The surface our binder covers is a patch of strands and loops, where aromatic side chains and a methionine lie beside several lysines and an arginine. It belongs to the MepB protein of Brochothrix thermosphacta, and the binder is a minibinder of 63 residues. Every structure and outcome here is predicted by computer, not measured.

Here is the target: MVYINPIDIPILKKILNYSDVTITEVLPETQNAEYDAFRFTIAGHTARFRKAKITPKKNGQFVAFWEKNTGGKNQPFHVNNTPDLLIIAVNDSLNTGYFIFPKHILITKKIISNNNSIGKMAMRIYPPWDLAMSTQAQKTQIWQNHFFHSDISKKTLHTIC

And here is the starting design: MTKLERLKANLQLVKDGKEPVVVGPGDDFDLSWLMMENMDSDVDFDDDPVAFFENAIAKEEAK

In silico complex, binder last:
Amino acid sequence: MVYINPIDIPILKKILNYSDVTITEVLPETQNAEYDAFRFTIAGHTARFRKAKITPKKNGQFVAFWEKNTGGKNQPFHVNNTPDLLIIAVNDSLNTGYFIFPKHILITKKIISNNNSIGKMAMRIYPPWDLAMSTQAQKTQIWQNHFFHSDISKKTLHTIC
Amino acid sequence: MTKLERLKANLQLVKDGKEPVVVGPGDDFDLSWLMMENMDSDVDFDDDPVAFFENAIAKEEAK
């Protein structure tokens, strides 16, 4: 495996320029490349990274995080192959931010699979600047925004982990 | 059951105010994968589950 230098990846370079963290051991997750998909270590924590897509006809954004099983079919990630963090970058023309979900939240929200439940291959993500209209979307935005940060810092990562 | 039959069964469940039946990965019926296939439409499961399944059925019938 040959690691990528994070300064060669524009979205990771942006994180490095505006924060006090280091990013190392960067590997692509090419099956989700349209969501800027990487695995890396950030400030000593393992992370899976995605950039969400704006969906112009709907409020919120959309992000995918899936893998191929041995039979060649798509599946959610499992707790056994999930890093410490899931980081989802969100932006629009005026705003930038990051959802930083620790692994235990991924379990309780059934985002990743375990022995008791099947996770998700994708989800809608609602930054604080997007208008969530339905009751269900508003509930989703509320719990997600507990994990929203305008930037990534060592202090933030130490507190989450 | 076929994918179309599962979609129609889930349409009836959500019309009745019940949760759809989710089948595991590698099946042709997975809710999050259906959401991904339909991410560019103006219908979202979280906003209108009935319309979401109606759209998915129409799309499947057009194949």
């Amino acid at each position: 495996m040959v690691y990528i230098n994070p300064i060669d990846i524009p979205i990771l370079k942006k994180i490095l320029n505006y924060s006090d963290v280091t990013i190392t051991e960067v590997l692509p997750e090419t099956q989700n490349a349209e969501y800027d998909a990487f695995r890396f270590t950030i400030a000593g924590h393992t992370a899976r990274f995605r950039k969400a897509k704006i969906t112009p006809k709907k409020n919120g954004q959309f992000v995918a995080f899936w893998e191929k099983n041995t039979g060649g079919k798509n599946q959610p990630f499992h707790v056994n192959n999930t890093p410490d963090l899931l980081i989802i970058a969100v932006n629009d023309s005026l705003n930038t931010g990051y959802f930083i979900f620790p692994k235990h939240i991924l379990i309780t929200k059934k985002i990743i699979s375990n022995n008791n439940s099947i996770g998700k291959m994708a989800m809608r993500i609602y930054p604080p600047w997007d208008l969530a209209m339905s009751t269900q979307a508003q509930k989703t935005q509320i719990w997600q925004n507990h994990f929203f940060h305008s930037d990534i810092s060592k202090k933030t990562l130490h507190t989450i982990c | 059951m076929t994918k179309l039959e599962r979609l129609k069964a889930n349409l009836q469940l959500v019309k009745d105010g019940k949760e759809p039946v989710v089948v595991g990965p590698g099946d042709d019926f997975d809710l999050s994968w259906l959401m991904m296939e339909n991410m560019d439409s103006d219908v979202d499961f979280d906003d209108d589950p009935v319309a979401f399944f109606e759209n998915a059925i129409a799309k499947e019938e057009a194949k």

Each candidate makes its swaps in the incumbent, the best design so far, and is compared with it. Swaps always name binder residues.

We begin with V22E+W33Q, which is predicted to bind better. In a binder loop, V22 has no steady partner, whereas E22 forms a salt bridge with target K120. On helix 2, W33 rests against target W66, N74 and M121, and Q33 trades that packing for a hydrogen bond to N74. Either swap could be responsible, and both carry forward.

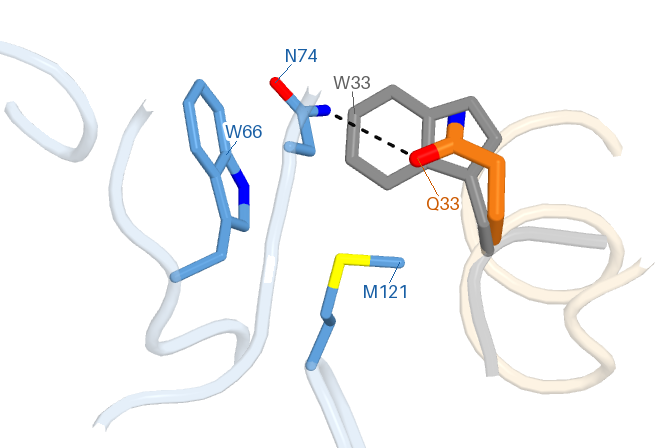
W33Q, with the old side chain in gray, the new one in orange, and target W66, N74 and M121 in blue. Each close-up shows one of several predicted models, with close polar atoms joined by dashes; the text follows the consensus of the predictions, so the two can differ.

With M36W+D46N, computed binding goes down. M36 on helix 2 nestles among target F62, W66, M121 and A122, and the loop backbone at D46 hydrogen-bonds to target S134. The candidate cannot be placed reliably, so crowding by tryptophan is only a guess.

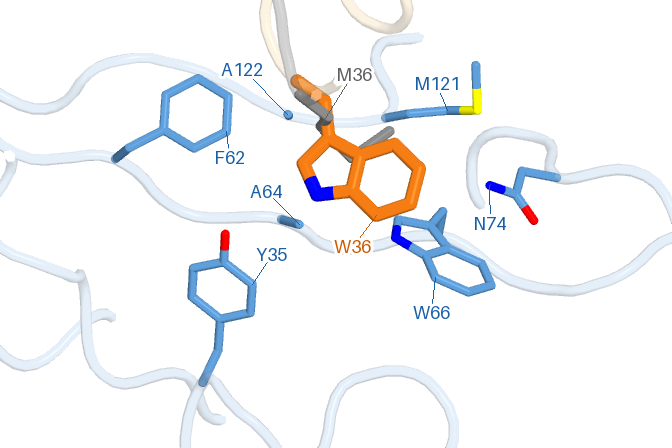
M36W among target F62, W66, M121 and A122.

D47A, on its own, is a predicted loss. This loop aspartate only grazes target N59, S134 and A137, yet the alanine version has no dependable pose. Such light contacts do not explain the result.

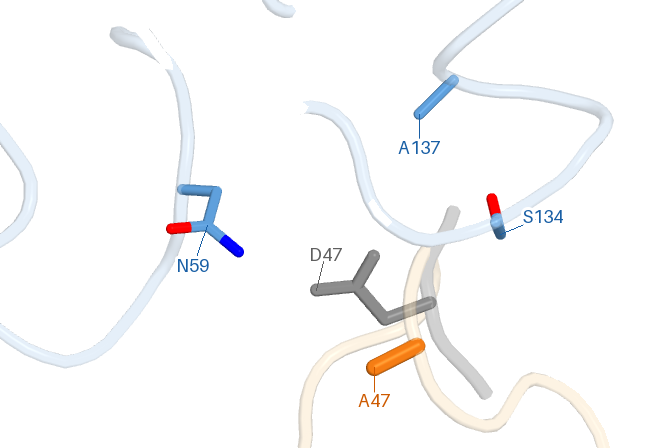
D47A beside target N59, S134 and A137.

Next, M36Q+D40Y is expected to be a stronger binder. Position 36 keeps target F62 but leaves W66, M121 and A122, instead hydrogen-bonding to target E34 and Y35 and leaning on the Y35 ring. Glutamine plausibly suits this border between greasy and polar surface. In the following loop, D40 only brushes target K57, while Y40 lies against P56. The salt bridge from binder E22 disappears, but this is our new incumbent.

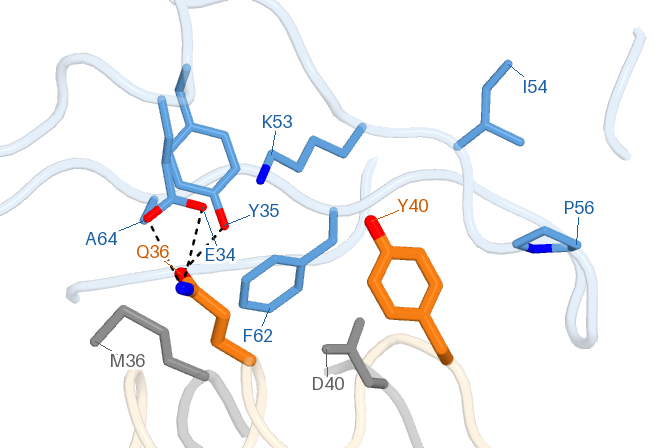
M36Q+D40Y with target E34, Y35, P56 and F62.

E19D+Q36M leaves computed binding about level. Shortening loop residue 19 costs its salt bridge with target K120, though binder E22 picks one up. Methionine at 36 gives up the bonds to target E34 and Y35 and returns to its old hydrophobic neighbors. The gains and losses may cancel, and the incumbent stays.

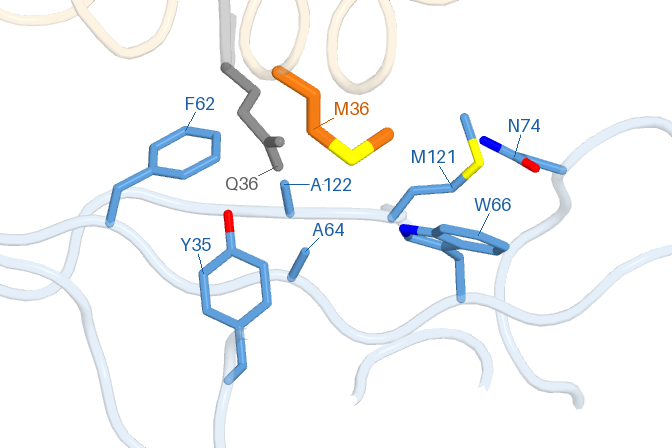
Q36M near target Y35, F62, W66 and M121.

Q33E+Y40D brings a predicted gain. Q33 has no steady contact by now, and E33 only skims target N74. The restored D40 exchanges tyrosine's contact with target P56 for packing on T55 and K57 and hydrogen bonds to the backbone of K57 and K58. A short carboxylate is well suited to accepting bonds from backbone amides, which may matter here, although neither swap is tested alone. We keep both.

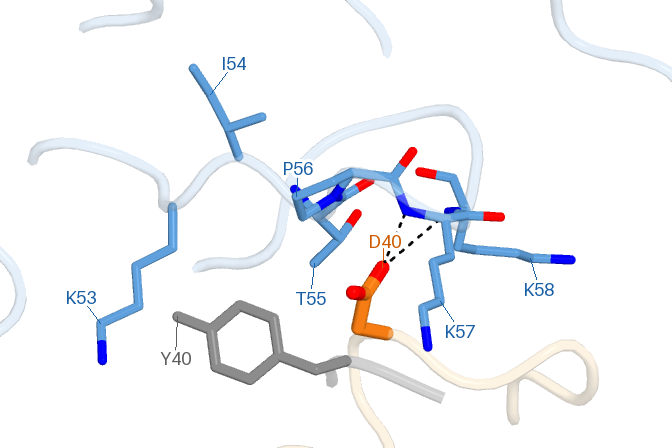
Y40D against target T55, P56, K57 and K58.

D44E is about even by the score. Either acid at this loop position lies against target K58 and R124 and makes a salt bridge with R124, so the extra length appears to be tolerated. We stay with D44.

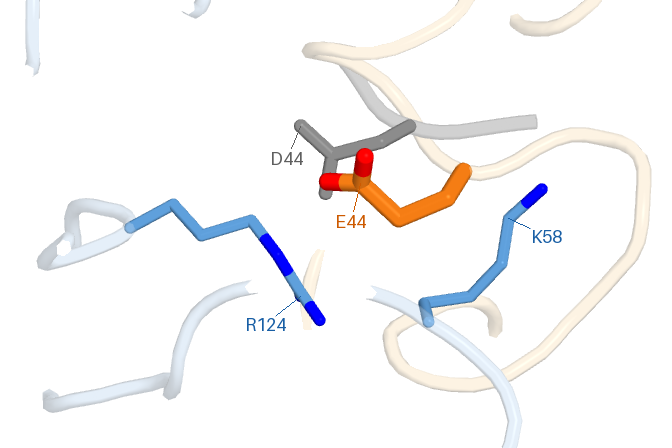
D44E with target K58 and R124.

Now D42S+D44K, which is predicted to bind far worse. In the incumbent, the loop backbone at D42 bonds to target K58, and D44 pairs with target R124. The candidate yields no trustworthy pose. Putting lysine beside two positive side chains is a likely cause, though the serine may contribute.

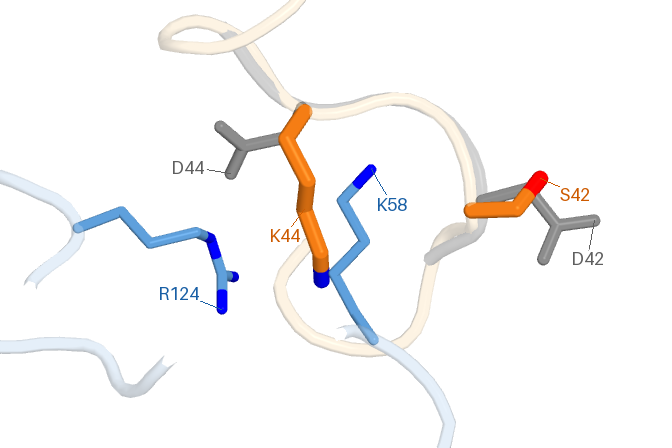
D42S+D44K laid onto the incumbent's pose, beside target K58 and R124.

For E33D+D46Y, the predicted loss is large. E33 makes only glancing contact with target N74, while D46 now rests on target R124 and hydrogen-bonds to its backbone. The new complex is too uncertain to read, but a bulky, neutral ring may be a poor substitute for a small acid next to arginine.

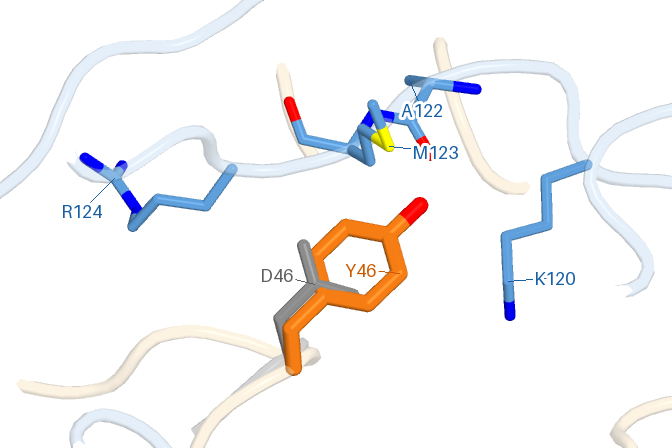
D46Y laid onto the incumbent's pose, near target A122, M123 and R124.

S32R+D44F is expected to be a much weaker binder. S32 on helix 2 sits against target M121, and D44 supplies the salt bridge to target R124. Again there is no reliable placement. Phenylalanine cannot form that bridge and arginine may be too large at 32, but we cannot separate the two.

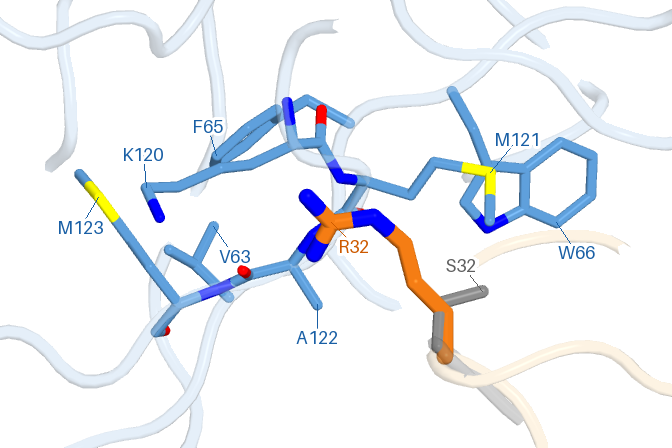
S32R laid onto the incumbent's pose, among target W66, K120, M121 and A122.

S32L+M39L is inferior by the score. L32 reaches beyond target M121 to F62 and W66. Just past the helix, M39 touches target K53, T55 and F62 and makes a backbone hydrogen bond to R124, whereas L39 retains only T55 and F62. Binder Q36 also loses its bond to target E34. The added hydrophobic contact apparently does not repay these losses.

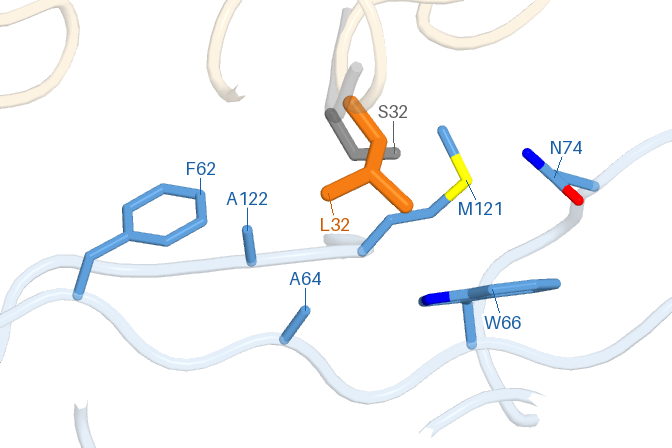
S32L with target F62, W66 and M121.

With E22V+D46I, computed binding drops sharply. V22 settles against target M121, which E22 only brushes. I46, however, loses aspartate's hydrogen bond and packing at target R124, and scarcely reaches R124 or Q136. Together with the earlier asparagine and tyrosine candidates, this suggests a preference for aspartate at 46, although each had a second swap.

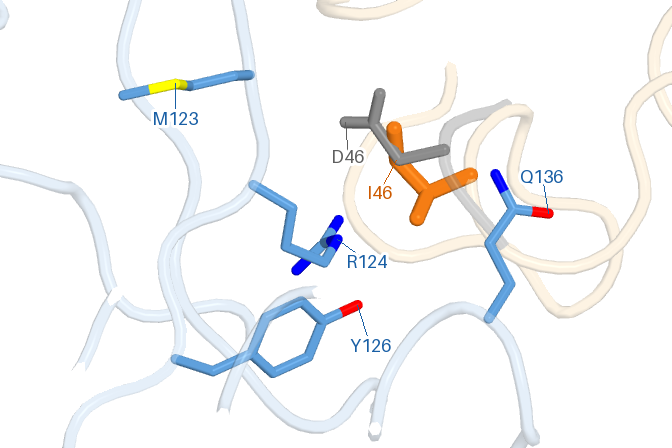
D46I near target R124, Y126 and Q136.

Q36E+M39D is far inferior by the score. The incumbent's Q36 bonds to target E34 and Y35, and its M39 spans target K53, T55 and F62. No convincing pose emerges for the candidate. We can infer that an acid at 36 might repel E34, and that aspartate at 39 lacks methionine's reach and greasy surface.

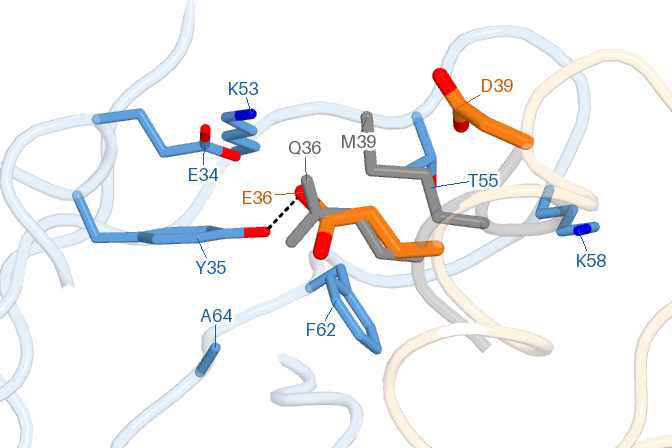
Q36E+M39D with target E34, Y35, K53, T55 and F62.

G26K+D40Q is predicted to bind much worse. G26, in a loop, lies just within reach of target K73, while D40 holds the backbone of target K57 and K58. The candidate's placement is uncertain. Lysine may be unwelcome near K73, or glutamine may be too long to reproduce aspartate's bonds.

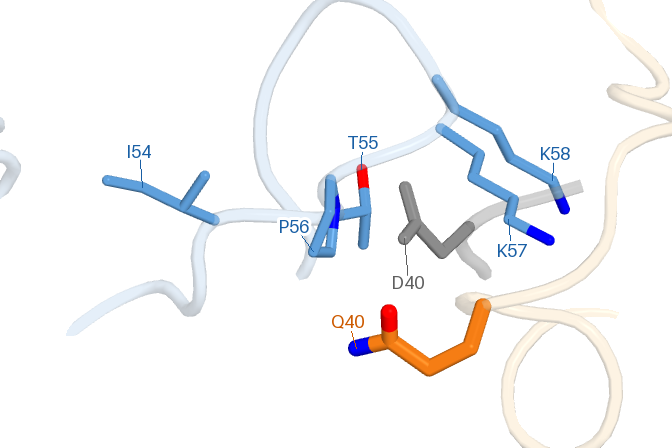
D40Q beside target T55, P56, K57 and K58.

From E22Y+M35W we get a predicted loss. Y22 turns glancing contacts into packing on target P76, I118 and M121. On helix 2, M35 touches target F62 and A122, while W35 touches M121 and A122. The backbones of binder G24 and D27 also let go of target K73. Those bonds and the F62 contact may be worth more than the new packing.

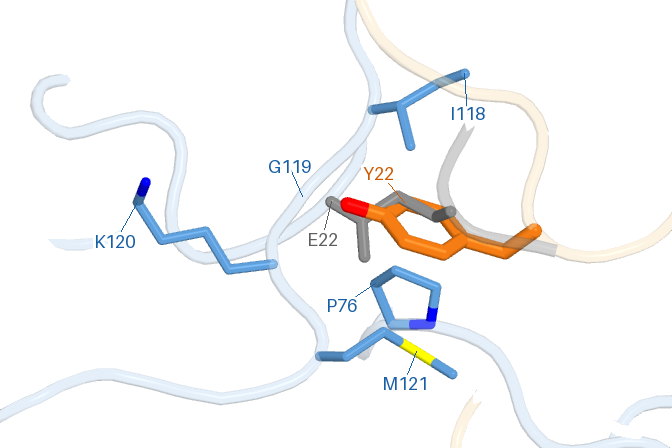
E22Y among target P76, I118 and M121.

G24N+S32F is expected to be a weaker binder. N24 lacks glycine's backbone bond to target K73, and F32 spreads from target M121 onto F62, A64, W66 and A122. As in the leucine candidate, binder Q36 loses its bond to target E34. A large residue at 32 may disturb its neighbors, though no swap there is made alone.

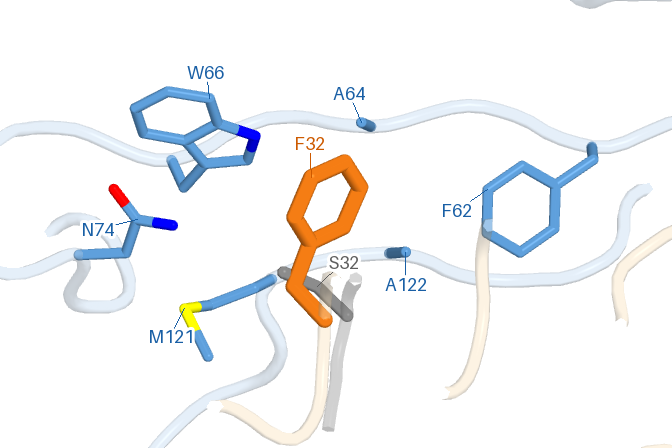
S32F with target F62, A64, W66, M121 and A122.

M39V+V50E gives a large predicted loss. V39 keeps target F62 and makes a backbone bond to K58, but loses methionine's contacts with K53, T55 and R124, and the whole binder shifts. Position 50, on helix 3, has no steady target contact either way. Valine may be too short at 39, or glutamate at 50 may unsettle the binder's own fold.

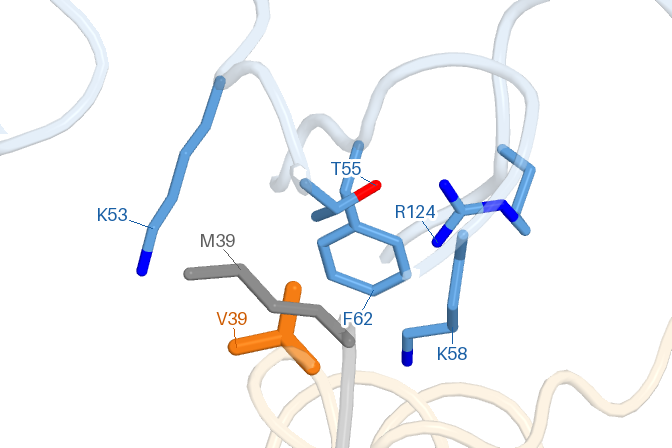
M39V near target K53, T55, K58, F62 and R124.

With G24S+P25A, computed binding falls. A25 makes fuller contact with target K73 than proline does, and binder D28 gains a salt bridge to it, but the backbone bonds to K73 from binder positions 24 and 27 vanish. Glycine and proline both strongly influence backbone shape, so replacing them may rearrange this loop.

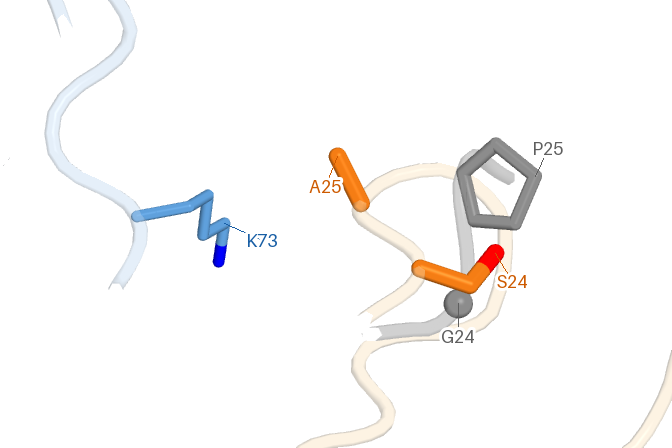
G24S+P25A beside target K73.

D30R is superior by the score. In the loop before helix 2, D30 hydrogen-bonds to target N74. R30 bonds to the N74 backbone and also lies against target M121, so its length probably lets it combine a polar contact with packing. Nearby, binder E22 settles onto target K120 and M121, and binder V23 moves from target K73 and M121 to P76. Binder G24 loses its bond to K73, so that bond is evidently dispensable here. We keep the swap.

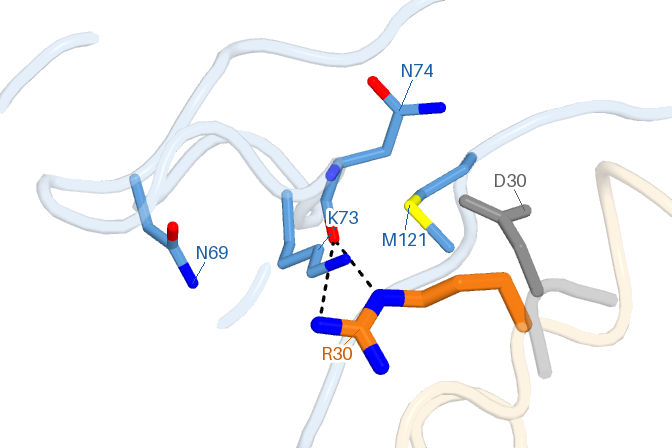
D30R with target N69, K73, N74 and M121.

That candidate is the best of the series. It differs from the start by V22E+D30R+W33E+M36Q, is predicted to bind far better, and has a confidently modelled interface.

Here is its sequence: MTKLERLKANLQLVKDGKEPVEVGPGDDFRLSELMQENMDSDVDFDDDPVAFFENAIAKEEAK

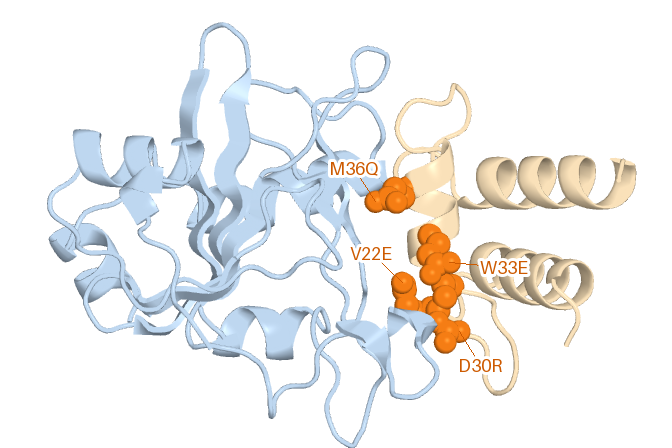
The whole final complex, with the target in pale blue, the binder in pale orange, and side chains that differ from the start as orange spheres.

So what does this target want? The predictions favor acids facing its basic side: aspartate at binder position 40 for the backbone of target K57 and K58, either acid at 44 for target R124, and aspartates at 46 and 47, which in the final model pair with target R124 and K58. They also favor methionines at 35 and 39 against target F62, with M39 stretching on to K53 and T55.

Along helix 2, they favor a small serine at 32 against target M121, a polar residue such as glutamate at 33 near target N74, and glutamine at 36 for target Y35, with methionine a plausible alternative. Ahead of the helix, they favor arginine at 30, spanning target N74 and M121, and less certainly glutamate at 22 beside target K120. Only positions 30, 44 and 47 are tested singly, so the rest is inferred from paired swaps.

The predictions argue against removing the acids at 44, 46 and 47, adding bulk at 32, shortening 39, placing tryptophan at 35 or 36, and replacing the glycines and proline at 24 to 26. On this surface, extra hydrophobic contact does not by itself promise better computed binding.